Q: What is the target?

A: Prefoldin subunit 3 from leotiomyceta fungi, possibly just one domain of it. The binder is an 85-residue minibinder.

Q: Here is the target's sequence: MREAERASKFSKYQFMEANTQRRKAGLDEKIPDIQKTLDTVRFLKTRKPDSDPIEATFELNDTLYAKALVPPTEEVYLWLGANVMLAYPIAEAETLLEGKLSGAQQTLENCDEDLDFLREQITTLEVATARVYNWDVTMKRKQKAESGEEMIGKKKILPNG

And the starting design: GNTMTLEIEDNGNEIEVRLTRHPDGSWTASARDLQTGRPLKVTLEEAMRLFALFFQIIAIGKDSSKYDELVEEFEDIVEAVLRRN

Predicted complex (target, then binder):
């Protein structure tokens, strides 16, 4: 493989690896959030209609305190970023979140496989580059021995003009 | 029916915000001063945002880099309601 072609291919794989690593990092951040939401929905699913209201009490800062009282319901409220909370039947919310979690986990697994492949290709090209360098050093030593010139350090210095 | 209640204490002011879901899928909001019992004006958007922020804040926890931003927005809405009333 020519040196210019190897360098171009190496850069391409490094770019792809960086992009895949960023995707993986995003999934690593999102998957715990999806899991936490799913765990909450499963907890709500175990509550019975005759249960006491859900009480959530929290000190937001030293001067700000809030307590929410949410009655038992067959619906959960999912917030969508800055958008309106959307009411879902608990079974539909669980199915939706299970699908989102499974999909995110599959994509993460695919990212890991892609990273393994890309890292192997990068390592193969690094090894090939080292072999070309070692061959070049060997050829320079052979040429110097045939000409009778002494090597200075690890670099060949030629007297020029 | 289905009414959620958020009791808020902010700098000694105590208010209650309520969200009611109706059978047709619509929502109504109300608020009151807990110290006097006086009704307070609140928009549906403000009430829904307060509930959404409260649960977001609890879910992300105090260690999150977004925590202070969400709490600030929550308090800003509460104070806007108080100033208007």
């Amino acid at each position: 493989m020519r040196e210019a072609e190897r360098a171009s291919k190496f850069s391409k794989y490094q770019f792809m690896e960086a992009n895949t690593q960023r995707r993986k990092a995003g999934l690593d951040e999102k998957i715990p959030d999806i899991q936490k939401t799913l765990d909450t929905v499963r907890f709500l699913k175990t509550r019975k209609p005759d249960s006491d209201p859900i009480e959530a009490t929290f000190e937001l800062n030293d001067t700000l305190y809030a307590k929410a009282l949410v009655p038992p319901t067959e619906e959960v409220y999912l917030w969508l970023g800055a958008n309106v909370m959307l009411a879902y039947p608990i079974a539909e919310a669980e199915t939706l979140l299970e699908g989102k979690l499974s999909g995110a986990q599959q994509t993460l697994e695919n990212c890991d496989e892609d990273l393994d492949f890309l890292r192997e290709q990068i390592t193969t090209l690094e090894v090939a580059t080292a072999r070309v360098y070692n061959w070049d050093v060997t050829m320079k030593r052979k040429q110097k021995a045939e000409s009778g010139e002494e090597m200075i350090g690890k670099k060949k210095i030629l007297p020029n003009g | 029916g289905n009414t959620m209640t958020l009791e808020i204490e902010d700098n000694g002011n105590e208010i209650e915000v309520r969200l009611t879901r109706h059978p047709d899928g619509s929502w109504t909001a109300s608020a009151r001063d807990l110290q006097t019992g006086r009704p307070l004006k609140v928009t549906l958007e403000e009430a829904m945002r307060l509930f959404a922020l409260f649960f977001q804040i609890i879910a992300i926890g105090k260690d999150s880099s977004k925590y202070d931003e969400l709490v600030e927005e929550f308090e800003d809405i509460v104070e806007a309601v108080l100033r208007r009333n």

Where is the site?

A: It covers the target's strands and loops from Ala56 to Ala87, beside a helix bearing Glu29 to Thr40. The binder's first strand pairs with the target's backbone from Thr63 to Leu69, and its two helices lie against hydrophobic side chains such as target Phe58 and Leu60. No binder here has been made or tested, so all structures and binding effects are predictions.

Q: Each trial mutates the binder and is compared with the best design so far. Does His22Tyr + Glu75Asp help or harm binding?

A: Neither, the predictions say. Binder position 22, in the second strand, makes no steady contact as either residue. In the second helix, Asp75 rests against target Leu64 as Glu75 does, so the shorter acid seems sufficient. The starting design stays.

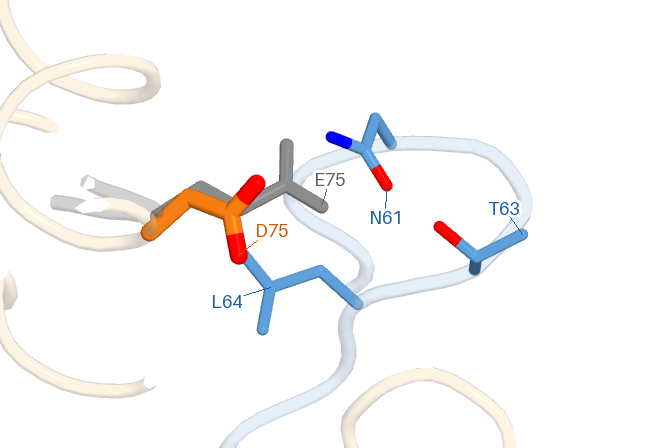
Glu75Asp near target Asn61, Thr63 and Leu64, with the old side chain gray, the new one orange and target residues blue. Throughout, dashed lines are the polar contacts of just the one model drawn; the text follows the consensus of the predictions, so the two can differ.

Q: Is Ile8Leu + Glu75Ala a help, a hindrance, or neither?

A: A predicted hindrance. Binder Ile8, in the pairing strand, only grazes target Leu64, Tyr65 and Ala66, while binder Glu75 leans on Leu64. The variant cannot be placed reliably on the target. Leucine favors strands less than isoleucine, and alanine has little reach, so either could be responsible.

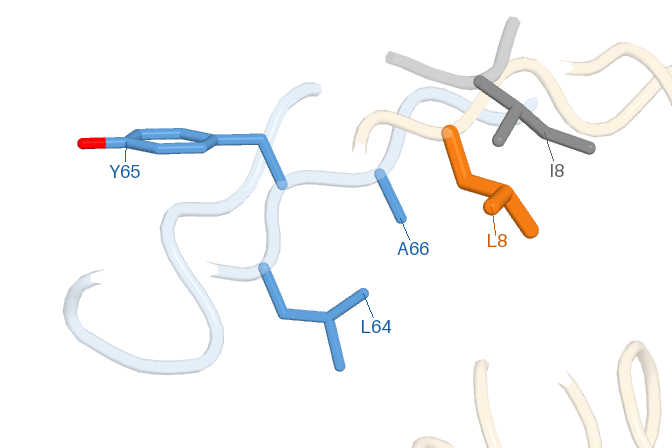
Ile8Leu beside target Leu64, Tyr65 and Ala66.

Q: Verdict on Glu9Gln + Glu75Asp?

A: Neutral, as modelled. Binder Gln9 keeps the backbone hydrogen bond to target Tyr65, which needs no side-chain charge, and also settles against that residue. Binder Asp75 again meets target Leu64. Neither mutation is kept.

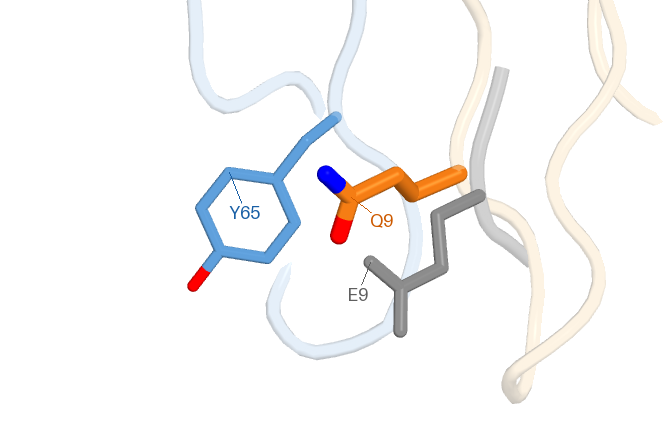
Glu9Gln beside target Tyr65.

Q: Is Gln56Thr likely to gain or lose affinity?

A: It is predicted to gain. Binder position 56, in the first helix, lies against target Trp79 before and after, and binder Ile60 now reaches target Asp33. Compact threonine may let the helix sit closer around the bulky indole ring. This becomes the best design so far.

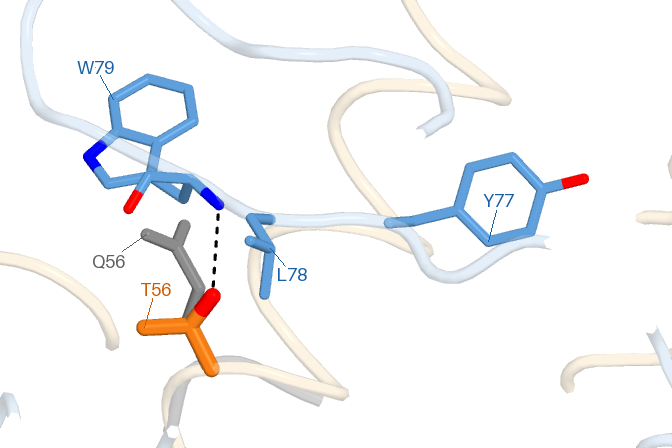
Gln56Thr near target Tyr77, Leu78 and Trp79, with the old binder laid onto the new pose.

Q: Suppose Arg49Glu + Ile58Val were present. Would the binder be poorer?

A: No, it is expected to be better. Both lie in the first helix. Binder Arg49 hardly reaches target Trp79, whereas Glu49 lies against it, perhaps using its short carbon stem. Binder Val58 keeps the isoleucine's contact with target Phe58. The credit cannot be divided, and both are carried forward.

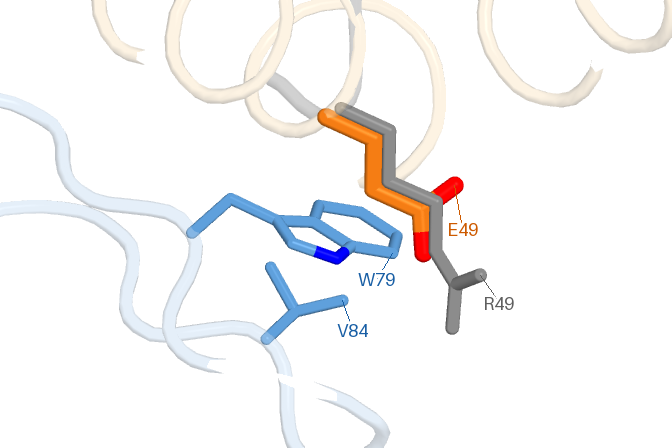
Arg49Glu near target Trp79 and Val84.

Q: Tell me plainly whether Ala52Gln + Ser65Phe helps or harms.

A: It harms predicted binding badly. Binder Ala52, in the first helix, sits against target Tyr77, and binder Ser65, in a loop, hydrogen-bonds to target Glu29. The variant has no dependable bound position. Glutamine may crowd a tight spot, and phenylalanine lacks serine's hydroxyl; either could account for the loss.

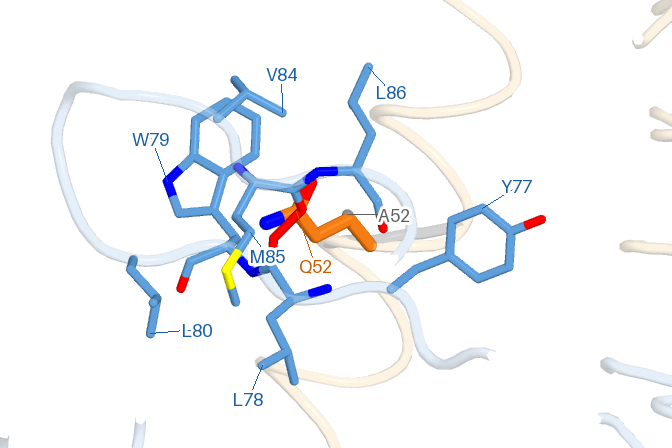
Ala52Gln near target Tyr77, Trp79 and Met85, with the variant laid onto the earlier design's pose.

Q: Would Leu6Ala + Asn11Thr be a help or a hindrance?

A: A large hindrance, by prediction. Binder Leu6 covers target Ala68 from the pairing strand, and binder Asn11, in the following loop, bonds through its backbone to target Thr63. With the mutations, the complex becomes uncertain. Alanine may leave a cavity, or threonine may fit the turn poorly.

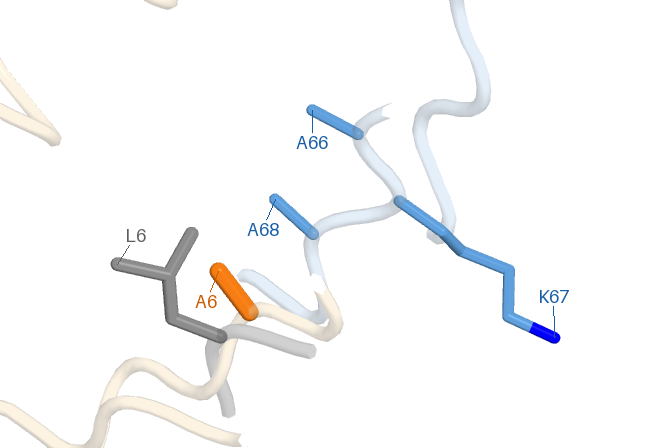
Leu6Ala opposite target Ala66, Lys67 and Ala68.

Q: Your verdict on Glu79Arg?

A: Computed to be neutral. Binder position 79, in the second helix, has no lasting contact with either charge, which probably explains why the reversal matters so little. It is not kept.

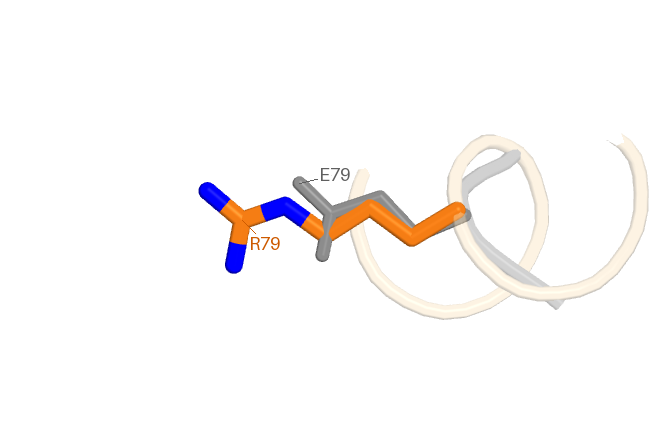
Glu79Arg, with no target residue close enough to be drawn.

Q: Assess whether Phe55His gains or loses affinity.

A: It is predicted to lose a great deal. In the best design so far, binder Phe55, in the first helix, nestles among target Thr40, Val41, Leu44 and Leu78. Histidine merely brushes target Tyr77. Binder Phe54 also loses target Ala56, binder Ile57 loses target Leu60, and binder Lys62 loses target Phe58. A polar ring seems ill suited to this greasy hollow.

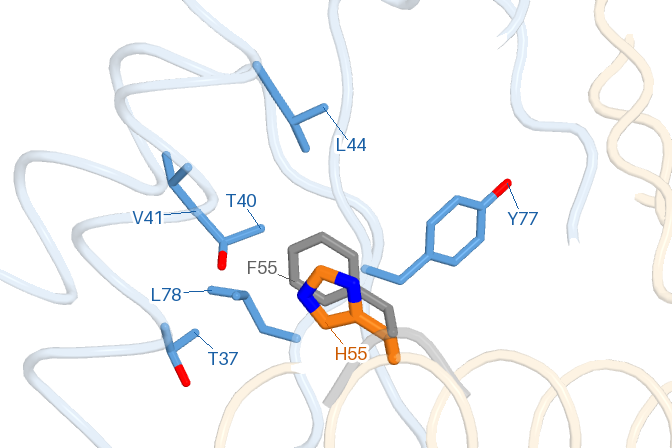
Phe55His among target Thr40, Val41, Leu44, Tyr77 and Leu78.

Q: Would Met48Gln + Phe55Met make a poorer binder?

A: No, a better one in the predictions. Binder Met48, in the first helix, scarcely meets target Tyr77, but Gln48 lies against both Tyr77 and Met85. Binder Trp27 gains a hydrogen bond to target Glu75. Binder Met55 touches target Leu44, Val70 and Tyr77 only lightly, so a ring appears unnecessary there; unlike histidine, methionine remains nonpolar. Neither mutation is isolated, and both are kept.

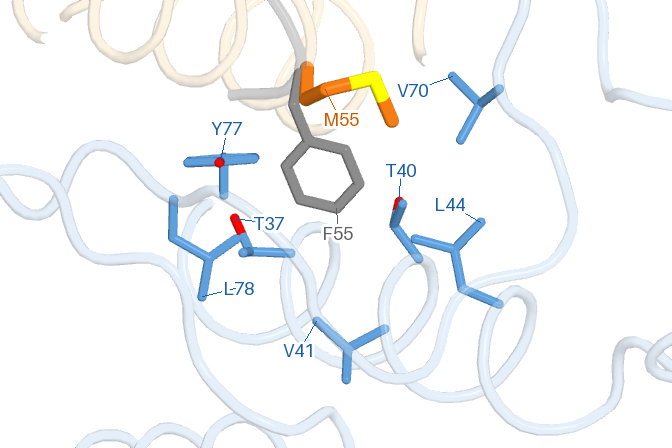
Phe55Met near target Thr40, Leu44, Val70 and Tyr77.

Q: Does Asn2Lys help or harm?

A: Neither, really, as modelled. Near the binder's amino terminus, Asn2 has no regular partner, while the longer lysine reaches target Pro71 and hydrogen-bonds to the backbone of Pro72. Elsewhere the binder gains contact with target Leu86 and Ala87 but loses contacts with Met85 and the Trp27 bond to target Glu75. These shifts may cancel, and Asn2 stays.

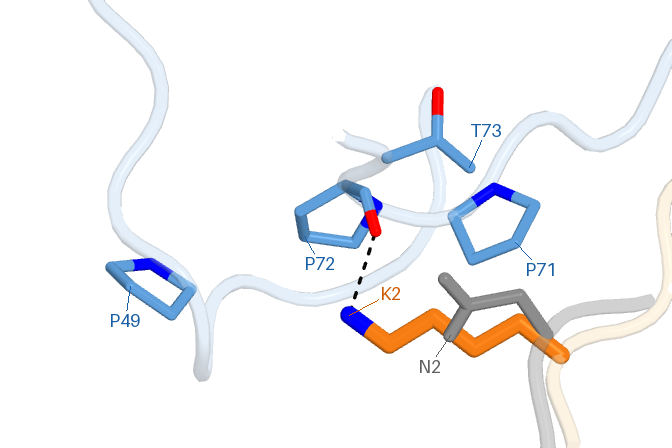
Asn2Lys beside target Pro71 and Pro72.

Q: Could you judge Glu9Asp + Phe51Tyr: help, hindrance, or neither?

A: Neither is the prediction. Binder Asp9 preserves the backbone bond to target Tyr65, as glutamine does. In the first helix, Tyr51 reaches target Val70 where Phe51 has no steady contact, but without evident benefit. The pair is not adopted.

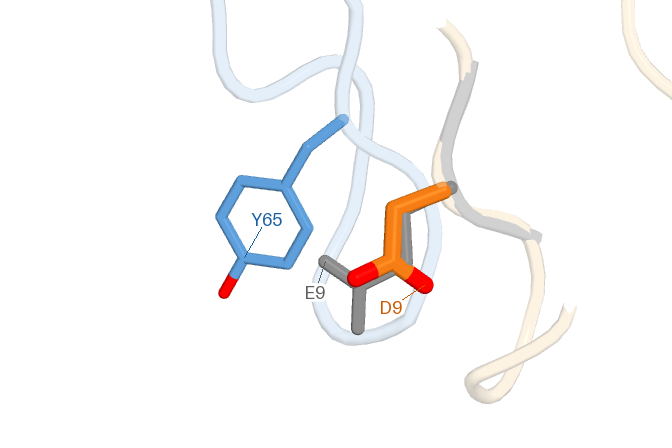
Glu9Asp beside target Tyr65.

Q: Verdict on Arg21Phe + Glu75Ala?

A: Predicted to be detrimental. Binder Arg21, in the second strand, forms a salt bridge with the target's Glu75; phenylalanine touches that acid but cannot pair with its charge. The binder's own position 75, as alanine, nearly loses target Leu64, and binder Ala59 leaves target Thr40. The missing salt bridge is a plausible cause, though Glu75Ala also appears in an earlier losing pair.

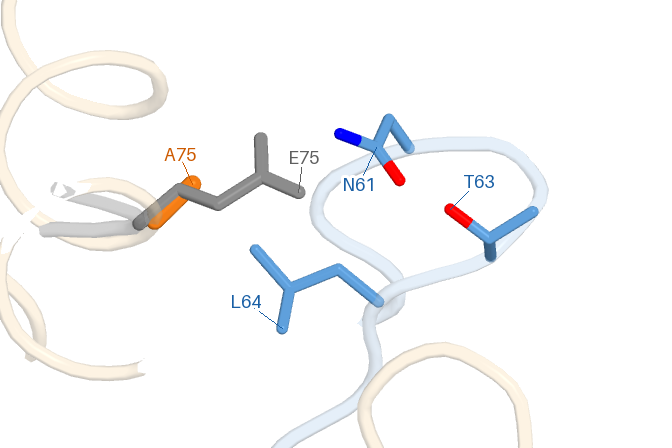
Binder Glu75Ala near target Asn61, Thr63 and Leu64.

Q: Should Lys66Ser + Tyr67Phe gain or lose affinity?

A: The expectation is a gain. At the start of the binder's second helix, Lys66 only skims target Asp33, whereas serine hydrogen-bonds to it. Binder Phe67 stays against target Phe58, giving up tyrosine's hydrogen bond to the backbone of target Leu60. Binder Gln48 also gains a bond to target Tyr77, although contacts with target Met85 fade. A well-placed hydroxyl may be worth more than a loosely held charge, but the credit belongs to the pair. Both are carried forward.

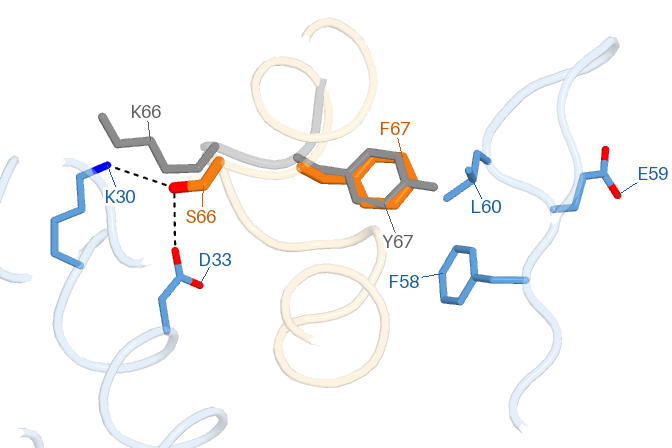
Lys66Ser + Tyr67Phe near target Lys30, Asp33, Phe58 and Leu60.

Q: Suppose Ser66Glu came next. Would the binder be poorer?

A: Yes, poorer by prediction. Binder Glu66 loses serine's hydrogen bond and hardly touches target Asp33, whose negative charge probably repels it. Binder Gln48 also loses its bond to target Tyr77. This single mutation supports keeping serine.

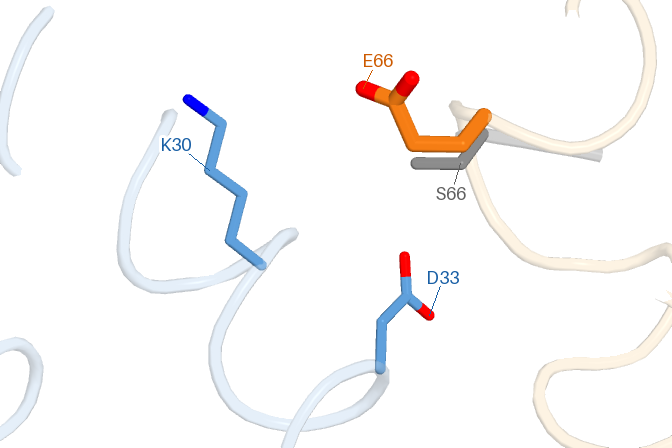
Ser66Glu near target Lys30 and Asp33.

Q: Plainly, does Val58Phe + Glu75Val help or harm?

A: Neither, according to the modelling. Binder Val58 touches target Ala56 and Phe58, while the larger phenylalanine retains only Ala56. Binder Val75 makes just glancing contact with target Asn61 and Leu64. Both positions seem to tolerate some variety, and the best design so far is unchanged.

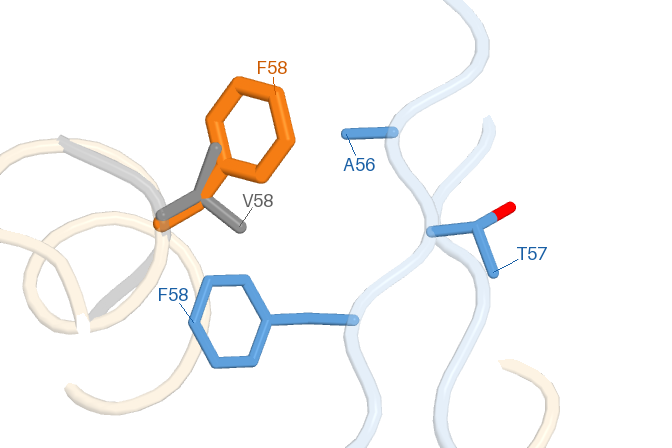
Binder Val58Phe near target Ala56, Thr57 and Phe58.

Q: Is Asp10Tyr + Ala52Ile a help, a hindrance, or neither?

A: A severe predicted hindrance. Binder position 10, in the pairing strand, meets target Leu64 either way. Binder Ala52 fits against target Tyr77, Leu78 and Trp79; isoleucine trades Leu78 for Met85. Binder Leu19 loses target Tyr77, and binder Trp27 loses target Glu75 and Ala87. Extra bulk at 52 may prop the surfaces apart, consistent with the glutamine trial, though neither trial changes that position alone.

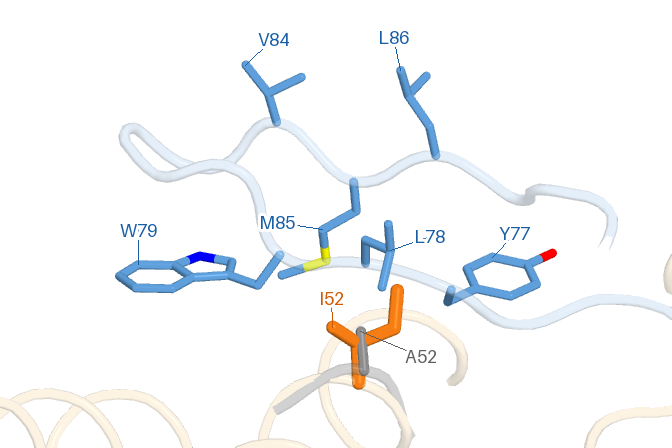
Ala52Ile among target Tyr77, Leu78, Trp79 and Met85.

Q: Verdict on Leu19Ile + Phe74Val?

A: Detrimental, as computed. Binder position 19, in the second strand, keeps its contact with target Tyr77. In the second helix, Phe74 spans target Leu60 and Leu64, but valine reaches only Leu64. The lost hydrophobic cover is the likelier cause, though the isoleucine may contribute.

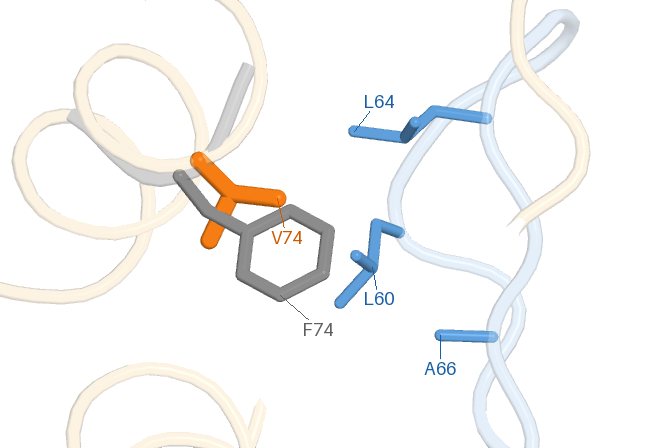
Phe74Val near target Leu60, Leu64 and Ala66.

Q: Which design is best overall?

A: The one carrying Met48Gln + Arg49Glu + Phe55Met + Gln56Thr + Ile58Val + Lys66Ser + Tyr67Phe. It is predicted to bind far better than the starting design, with a confidently modelled interface.

Its sequence is: GNTMTLEIEDNGNEIEVRLTRHPDGSWTASARDLQTGRPLKVTLEEAQELFALFMTIVAIGKDSSSFDELVEEFEDIVEAVLRRN

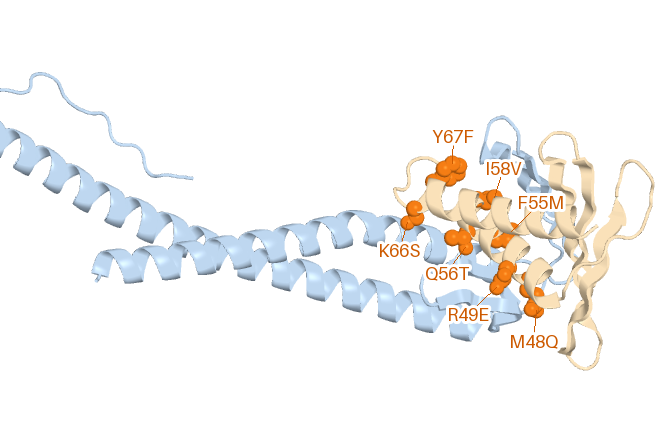
The whole final complex, with the target pale blue, the binder pale orange and side chains that differ from the start as orange spheres.

Q: What does this target want from a binder?

A: The predictions favor backbone pairing from binder positions 5, 7, 9 and 11 to target Leu69, Lys67, Tyr65 and Thr63, with binder Leu6 covering target Ala68. Alongside it, they favor hydrophobic side chains at binder 54, 57, 58, 67, 71 and 74 over target Ala56, Phe58, Leu60 and Leu64, and a nonpolar one at binder 55.

Around target Tyr77 and Trp79, the favored binder has a tiny Ala52 and a compact Thr56, flanked by Gln48 and Glu49, with Leu19 and Trp27 reaching in from the strands. At the edges, binder Arg21 pairs with target Glu75, while binder Ser65 and Ser66 hydrogen-bond to target Glu29 and Asp33.

The clearest things to avoid are histidine at binder 55 and glutamate at binder 66. Paired mutations also caution against enlarging binder 52 or 65, shrinking 6 or 74, removing the charge at 21, or putting alanine at 75. Substitutions tried at binder 2, 9, 22 and 79 leave predicted binding about the same.